# A nanobody against spermidine N(1)-acetyltransferase

A tyrosine stands out on one helix of spermidine N(1)-acetyltransferase from Clostridiaceae, offering a binder both an aromatic face and a hydroxyl group. Aliphatic side chains surround it, and nearby lie short stretches of strand and a long polar loop. This is the site the nanobody addresses. All structures and binding changes here are computed by a model, and none is measured.

Target sequence: MLKGHKIYLRSLEKKDIVSLYRLCNEEKVKAYNTIPNDMQSNNKDKNLRKALSIINEKNVLIGFITYKESSYCNVVTYSIGITIGSKYWGRKYGQDSIKTLLKYLFEERNAIKVELEVIECNLRAISCYRKCGFVEEGIRKNKVYIEGRYVDTIIMRILRDKVINS

Starting nanobody: EVQLVESGGGLVQPGGSLRLSCAASGFTFLRAVMAWFRQAPGKEREFVAESFGDLPVKYGASVVGRFTMSRDDSKNTVYLQMNSLRAEDTAVYYCAARDFLFNRNTYEYWGQGTLVTVSS

Here is the predicted structure of the unmutated complex.
């Protein structure tokens, strides 16, 4: 269990599965909820990716957060993703959950860098990531196809020295 | 290791019926979104059907009303019942799976396919 300010992160439970699936399929969430293939695990090493349920201060399941080790050449790197139900947006739960996970990854998992990929038009998520200390590192042109058009994605990252704890 | 093994393909006359099966192993079936796709020679892969848990199955426009997808969680198996078959249904049919927590739209696991031929 990883405790944040107004949320905690816990292991996924069987009872969460249907609720999380329905949350992923909400119209507002689905419009921006595309995860590129870089979160995939190879067929032989599925233990590299994890999901945690996000529980708010009223003990309500509000979403989930994912992380996967993507280290290269001895730079311990994690890729992350987050999904929060639309009725819980605008309450800083996203920032709280991301900062909680970042602290765990940097302090307990020895991460040097944490990165994510986000659809260019998802301005809410991009703003949330910037407030957590992420910076844009690159753009993948026409990475995803949504509703008849190709959409760019943005690569954002945060380094261990940039964790918000000053 | 994840494996998806399709079976039940073959030769069938127009108007006939055929039932495909896909046995899945090596992943958490309860989190799996299971799907059928098909690819006719020289054409792009086409979505056929998608199932998760007890929720209503989603169908492609070209097969709705004729095909029925079902799943048996006790056997980690999904089925595609194909009725009123037409020549244009001739294709290799693929079973696909994704874990919805990590892949919202992209299927990460694919079977080798089973050939369905509809001809007189």
């Amino acid at each position: 269990m990883l405790k944040g300010h107004k949320i905690y992160l816990r292991s996924l439970e069987k009872k969460d599965i249907v609720s999380l699936y329905r949350l992923c399929n909400e119209e507002k969430v689905k419009a921006y909820n595309t995860i590129p293939n870089d979160m995939q695990s190879n067929n032989k090493d599925k233990n590299l990716r994890k999901a945690l349920s996000i529980i708010n201060e009223k003990n309500v399941l509000i979403g989930f957060i994912t992380y996967k080790e993507s280290s290269y050449c001895n730079v311990v790197t994690y890729s992350i993703g987050i999904t929060i139900g639309s009725k819980y947006w605008g309450r800083k739960y996203g920032q709280d959950s991301i900062k909680t996970l970042l602290k765990y990854l940097f302090e307990e998992r020895n991460a040097i860098k944490v990165e994510l990929e986000v659809i260019e038009c998802n301005l809410r998520a991009i703003s949330c990531y910037r407030k957590c200390g992420f910076v844009e590192e690159g753009i993948r042109k026409n990475k995803v196809y949504i509703e008849g058009r190709y959409v760019d994605t943005i690569i954002m990252r945060i380094l261990r020295d940039k964790v918000i704890n000053s | 290791e994840v494996q998806l093994v399709e079976s039940g393909g073959g030769l069938v006359q127009p108007g006939g019926s055929l039932r495909l099966s896909c046995a899945a192993s090596g992943f958490t079936f309860l989190r799996a979104v299971m799907a059928w796709f098909r690819q006719a020679p020289g054409k792009e892969r086409e979505f056929v059907a998608e199932s998760f848990g007890d929720l209503p199955v989603k169908y492609g426009a070209s097969v709705v009303g004729r095909f029925t997808m079902s799943r048996d969680d006790s056997k980690n198996t999904v089925y595609l019942q194909m009725n009123s078959l037409r020549a244009e249904d001739t294709a290799v049919y693929y079973c696909a799976a994704r874990d919805f927590l990590f892949n919202r739209n992209t299927y990460e696991y694919w079977g080798q396919g089973t050939l369905v031929t509809v001809s007189s």

Residues are numbered sequentially along each chain, not by an antibody scheme. At the start, the binder's CDR1 lies against target K14 and I17, and its CDR2 against target I17 and Y21. CDR3 runs from that helix to the strands bearing target F64 and T66, and binder E108 forms a salt bridge with target R49. Each mutant is made from, and compared with, the best design so far, called the incumbent.

## 1. L101E

Following L101E, the target is predicted to be bound far more weakly than by the incumbent. Binder L101 in CDR3 packs against target F64. The glutamate still reaches that ring, but the nanobody shifts, and its R31 and V33 leave target I17 and Y21. A carboxylate is costly to strip of water, and an aromatic face probably offers it little in return.

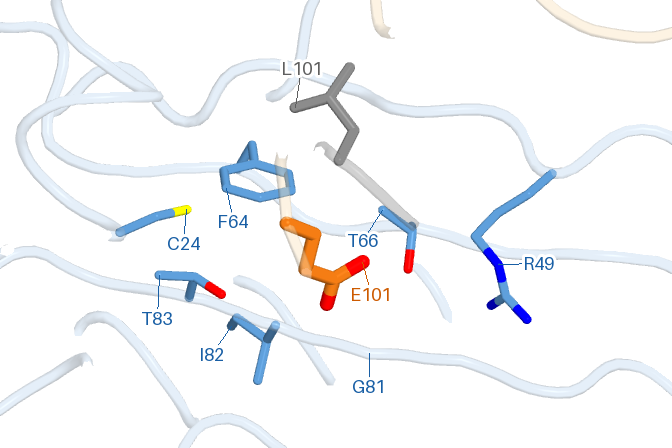
L101E near target C24, R49, F64 and T66, with the old side chain gray, the new one orange and the target's residues blue. These views use one predicted model apiece and draw its polar contacts as dashes; the text goes by what most predictions agree on, which may be fewer bonds.

## 2. K58Q and F100N

The complex with the binder bearing K58Q and F100N is predicted to be far looser. Binder K58 in CDR2 sits near a like charge, target K30, while binder F100 in CDR3 rests on target I17, L20, Y21 and C24. The model cannot place the mutant reliably, so its contacts are unknown. Putting a small amide on that hydrophobic patch is the likelier cause, though the edits are not separated.

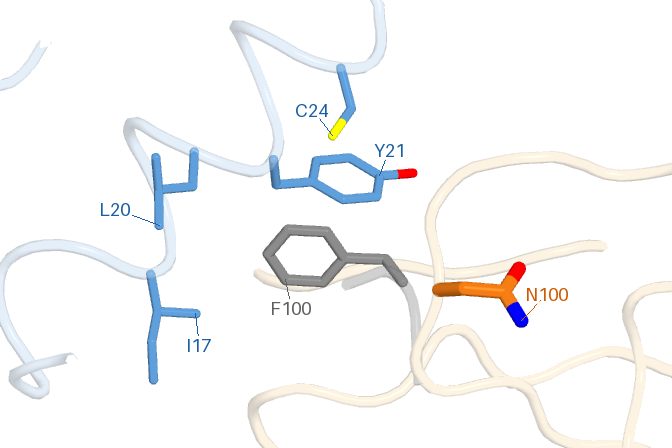
F100N, laid onto the earlier design's pose, with target I17, L20, Y21 and C24.

## 3. T106Q and E108Q

With T106Q and E108Q in CDR3, predicted affinity falls steeply. Binder T106 only grazes target Q40, and its replacement finds no lasting partner. Binder Q108 has nearly the shape of glutamate but no charge, so the salt bridge to target R49 disappears and the side chain merely brushes target S41 to N43. The lost ion pair is a plausible cause, but either edit may contribute.

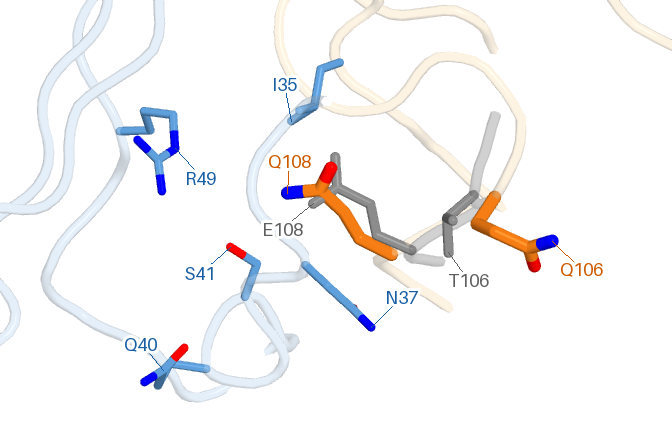
T106Q and E108Q with target N37, Q40, S41 and R49.

## 4. L101W and N103W

For L101W with N103W, the computed affinity is down. Binder W101 extends beyond target F64 to R49, A51 and T66. Binder W103 lies on target T34 and I35, where the asparagine hardly met the target at all. The nanobody moves, however, and its R31 and V33 lose their hold on the helix. The large rings seem to gain local contact at the expense of the overall fit.

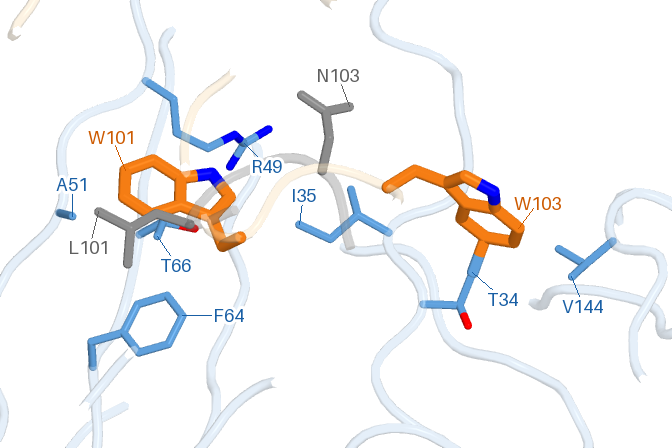
L101W and N103W with target T34, I35, R49, A51, F64 and T66.

## 5. R31W and F52V

The variant carrying R31W and F52V should bind more tightly than the incumbent. In CDR1, binder R31 lay on target I17, whereas the tryptophan packs against target L12 and A51, nonpolar partners well suited to an indole. In CDR2, the smaller V52 gives up target I17 but keeps Y21. Binder L30 now reaches target L12, binder L55 reaches target V18, and framework D73 pairs with target K14.

Adding bulk at one position while trimming it at another may let the loops settle around the helix, although neither edit can be credited alone. Both are carried forward in the new incumbent.

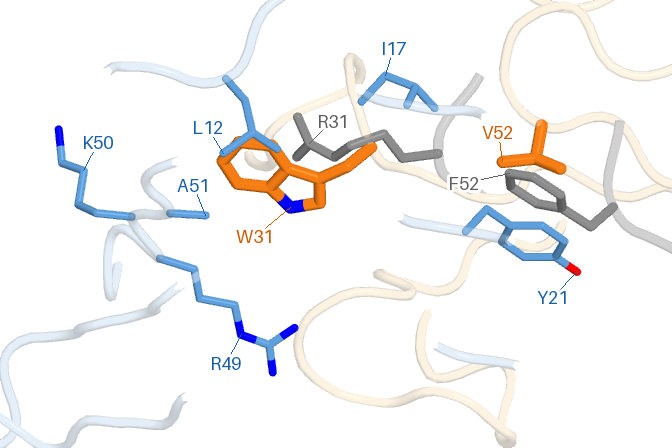
R31W and F52V with target L12, I17, Y21 and A51.

## 6. F100Y and L101F

After F100Y and L101F, the model expects much weaker binding. Binder Y100 hydrogen-bonds to the backbone of target I17, but loses the packing that phenylalanine had with target L20 and C24. Binder F101 spreads over target L12, L20 and F64. Elsewhere, binder L30 leaves target L12, and binder R98 loses its hydrogen bond to target Y21. Together the edits appear to disturb a close fit that the added hydrogen bond cannot restore.

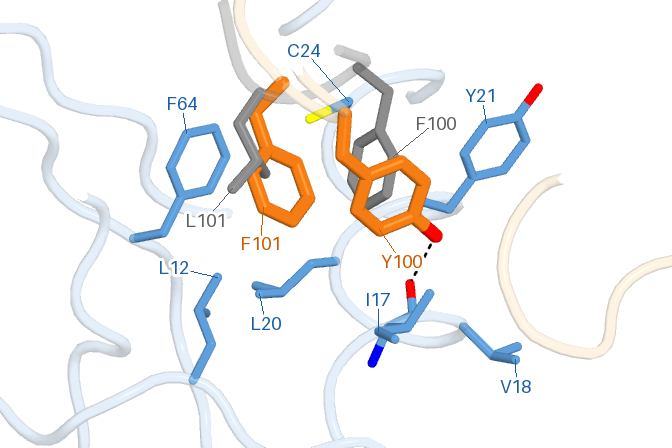
F100Y and L101F with target L12, I17, L20, Y21, C24 and F64.

## 7. F100W

The complex formed with the F100W binder is likely looser than the incumbent's. The indole keeps target L20, Y21 and C24 and reaches F64, but gives up I17, while binder V33 slips off target Y21. Since this edit stands alone, it suggests that hydrophobicity is not enough here: the patch seems to fit a plain phenyl ring better than a larger one.

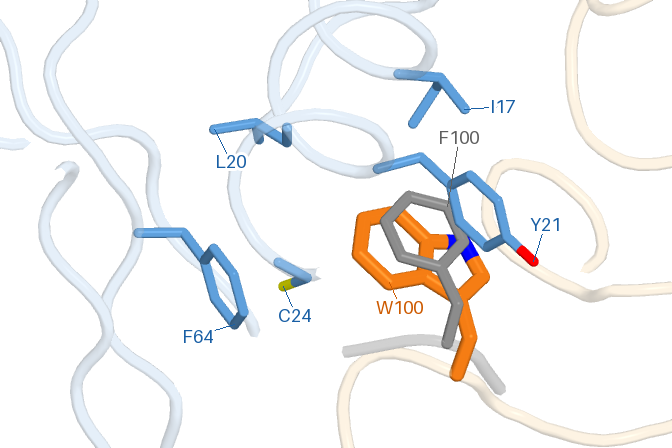
F100W with target I17, L20, Y21, C24 and F64.

## 8. W31Y and V52F

When the binder takes W31Y and V52F, its predicted affinity drops sharply. Binder Y31 keeps target L12 but trades A51 for I17, which the restored F52 also touches. The nanobody sits differently, losing the salt bridge from its D73 to target K14 and the hydrogen bond from its R98 to target Y21. Both rings may be crowding target I17. The result supports tryptophan and valine as a pair without showing which matters more.

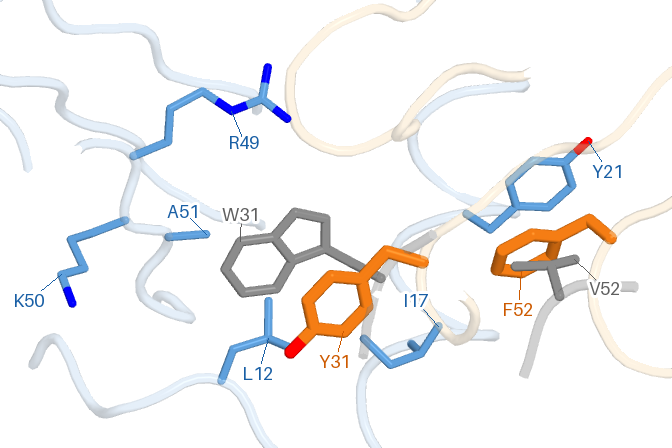
W31Y and V52F with target L12, I17, Y21 and A51.

## 9. F102Q

For F102Q, the modelled affinity is about level with the incumbent's. Binder F102 in CDR3 packs on target R49 and T66, and glutamine keeps only R49. Binder E108 loses its salt bridge, but binder L101 gains target L12 and binder N103 bonds to the backbone of target N33. These changes may offset one another, so this design can manage without a ring at 102. The edit is not kept.

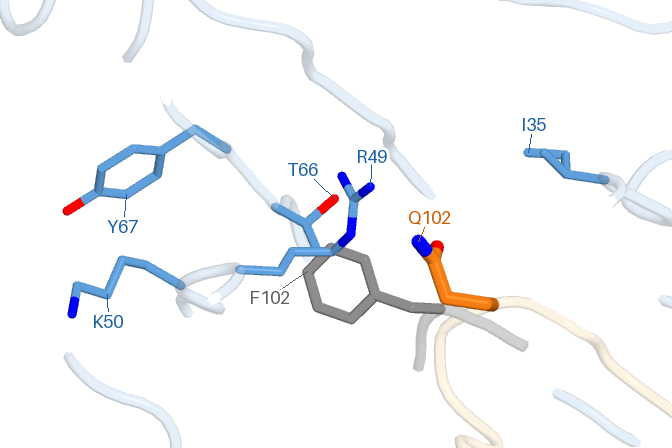
F102Q with target I35, R49, K50 and T66.

## 10. D54A

The D54A variant should bind the target more tightly than the incumbent. Binder D54 in CDR2 only skims target K14 and V18, and alanine skims V18 alone. The gains lie elsewhere: binder W31 adds target K50, binder L101 adds target L20, and binder N103 packs on target N33.

Removing a carboxylate from beside a valine may lower the cost of excluding water, but the local contacts do not explain the more distant changes. D54A joins R31W and F52V in the incumbent.

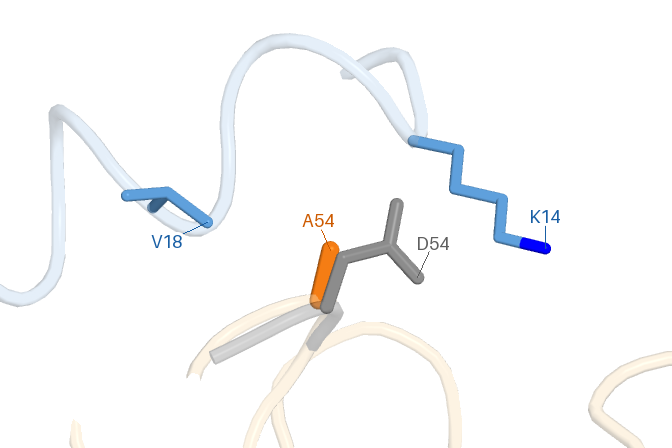
D54A with target K14 and V18.

## 11. G53K and Y109R

Following G53K and Y109R, binding is predicted to be far weaker. Binder G53 in CDR2 is scarcely in contact with target I17, whereas lysine packs against it. In CDR3, binder Y109 lies on target K46, and arginine abandons it for a glancing contact with target M39. The nanobody is displaced, and its W31 leaves target K50 and A51. Added bulk beside the helix and added positive charge near target lysines are both possible causes.

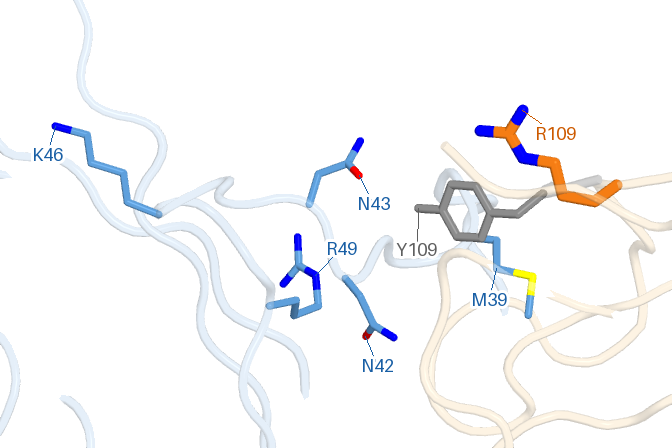
Y109R with target M39, N43, K46 and R49.

## 12. F27D and G53R

The complex with the binder bearing F27D and G53R is likely much looser. Binder F27 in CDR1 lightly touches target K46 and N47, and aspartate makes no stable contact. Binder R53 packs on target I17 but brings its charge close to target K14. The binding position changes, with binder L30 leaving target I17 and binder W31 again leaving target K50 and A51. That repeat hints that a long cation suits position 53 poorly, though losing F27 could also unsettle CDR1.

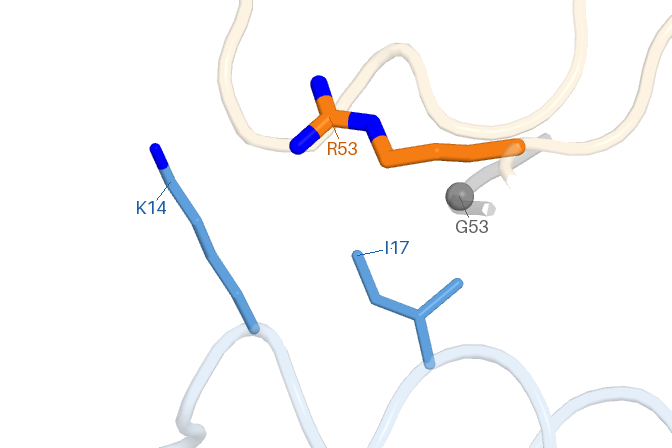
G53R with target K14 and I17.

## 13. G26Q and E108W

With G26Q and E108W, the binder's computed affinity falls a long way. Binder G26 in CDR1 makes a backbone-to-backbone hydrogen bond with target N47, which glutamine does not retain. Binder W108 cannot form the salt bridge with target R49 and only brushes target N43. The nanobody reorients, and its W31 loses target K50 and A51. Both edits remove a polar link, so the loss cannot be assigned to either.

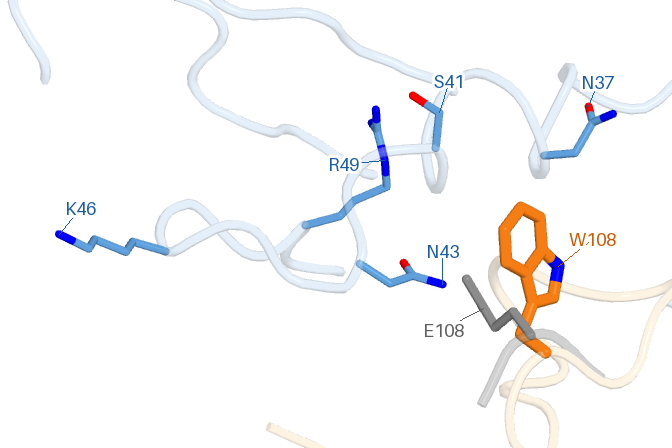
E108W with target N43, K46 and R49.

## 14. F102I

For F102I, predicted affinity is lower. In the present incumbent, binder F102 packs on target N37, D38, R49, K50 and T66 and shares a backbone hydrogen bond with N37. Isoleucine keeps only R49, and binder L101 loses target L20. Glutamine was tolerated here, so lost aromaticity may not be the whole reason. Isoleucine's branch next to the backbone could strain the loop, or the ring may matter more now that it has a broader footprint.

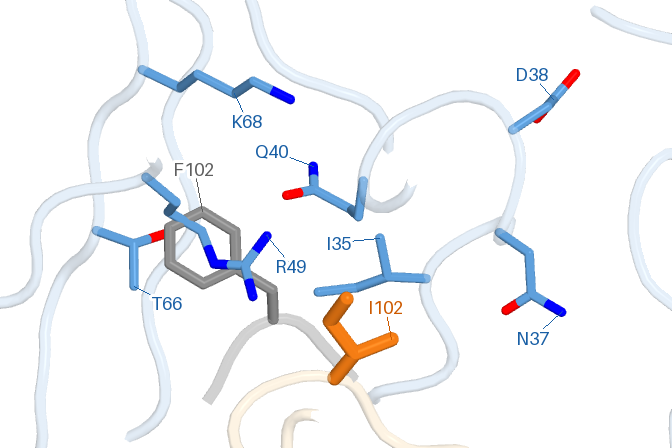
F102I with target N37, D38, R49 and T66.

## 15. L30M and Y109H

The variant with L30M and Y109H should bind far less tightly than the incumbent. Binder M30 touches the same target residues as leucine, namely L12, K14 and I17, while binder H109 loses target K46. The nanobody slides, separating its D99 from target R49 and its L101 from target L20. The lost tyrosine packing is the more visible change, but methionine's greater flexibility could also count.

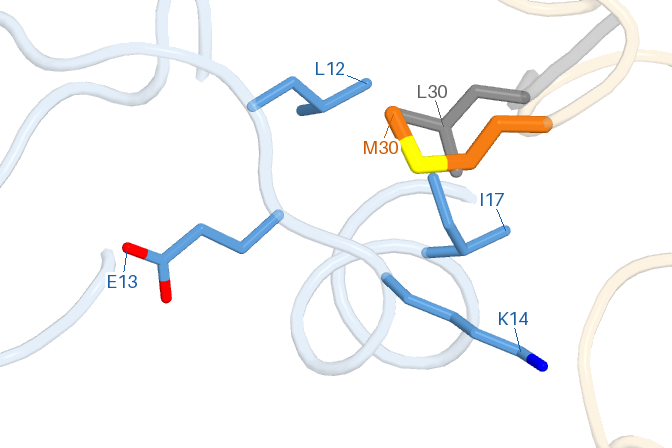
L30M with target L12, K14 and I17.

## 16. G26A and L101E

After G26A and L101E, the target is expected to be held far more weakly. In the incumbent, binder G26 bonds to the backbone of target N47, and binder L101 packs on target L20 and F64. No trustworthy arrangement emerges for the mutant. L101E alone was very unfavorable earlier and may suffice as an explanation, which leaves the effect of G26A unknown.

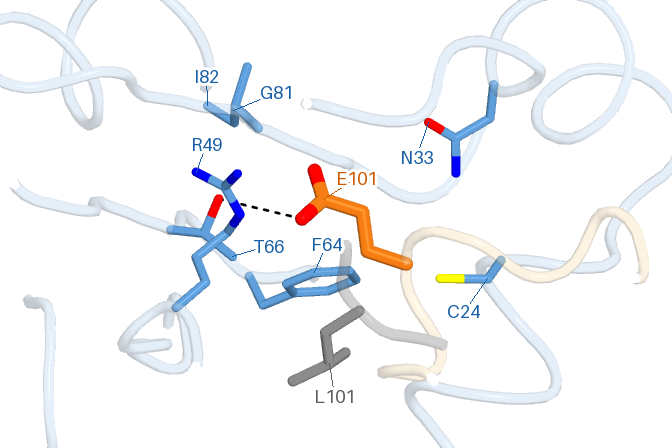
L101E with target C24, R49, F64 and T66.

## 17. L101Y

The complex formed with the L101Y binder is predicted to be far looser. Tyrosine keeps target F64 and adds R49 and T66, but loses L20 and the backbone hydrogen bond to N37. As the nanobody shifts, its R98 parts from target Y21 and its D99 loses a salt bridge with target R49. Taken with the other substitutions at 101, this suggests a space that suits a compact aliphatic side chain better than a ring or a charge.

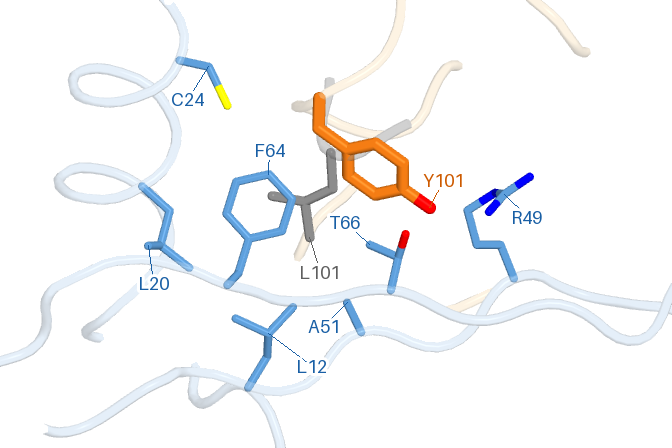
L101Y with target L20, R49, F64 and T66.

## The final design

The best design overall is mutant 10, which carries R31W, F52V and D54A. It is predicted to bind better than the starting nanobody, and its interface is modelled with confidence.

Final nanobody: EVQLVESGGGLVQPGGSLRLSCAASGFTFLWAVMAWFRQAPGKEREFVAESVGALPVKYGASVVGRFTMSRDDSKNTVYLQMNSLRAEDTAVYYCAARDFLFNRNTYEYWGQGTLVTVSS

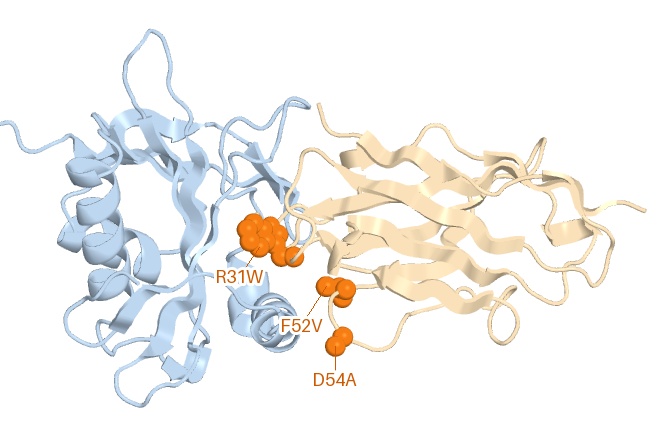
The whole final complex, with the target pale blue, the binder pale orange and the side chains that differ from the start as orange spheres.

## What this target wants

The predictions favor a closely fitted hydrophobic center. Binder position 100 does best as phenylalanine, against target I17, L20, Y21 and C24, and position 101 as leucine, against target L20 and F64. Tryptophan at 31, lying on target L12, K50 and A51, is favored together with valine at 52 on target Y21. Binder L30 and L55 complete the cover of the helix, and alanine is preferred to aspartate at 54. At 102, phenylalanine contacts target loop and strand alike, although glutamine was tolerated in an earlier design.

Around this center, the favored design has acidic D99 and E108 facing target R49, D73 paired with target K14, and R98 bonded to target Y21. It also keeps G26 against the backbone of target N47 and Y109 on target K46. These outer positions were edited only in combination or not at all, so their individual worth is less certain.

The predictions argue most clearly against glutamate or tyrosine at binder position 101, tryptophan at 100 and isoleucine at 102. More tentatively, they disfavor long cations at 53, polar groups at 100 and loss of the acid at 108. On this surface, an added contact tends to be a poor bargain when it moves the rest of the binder out of place.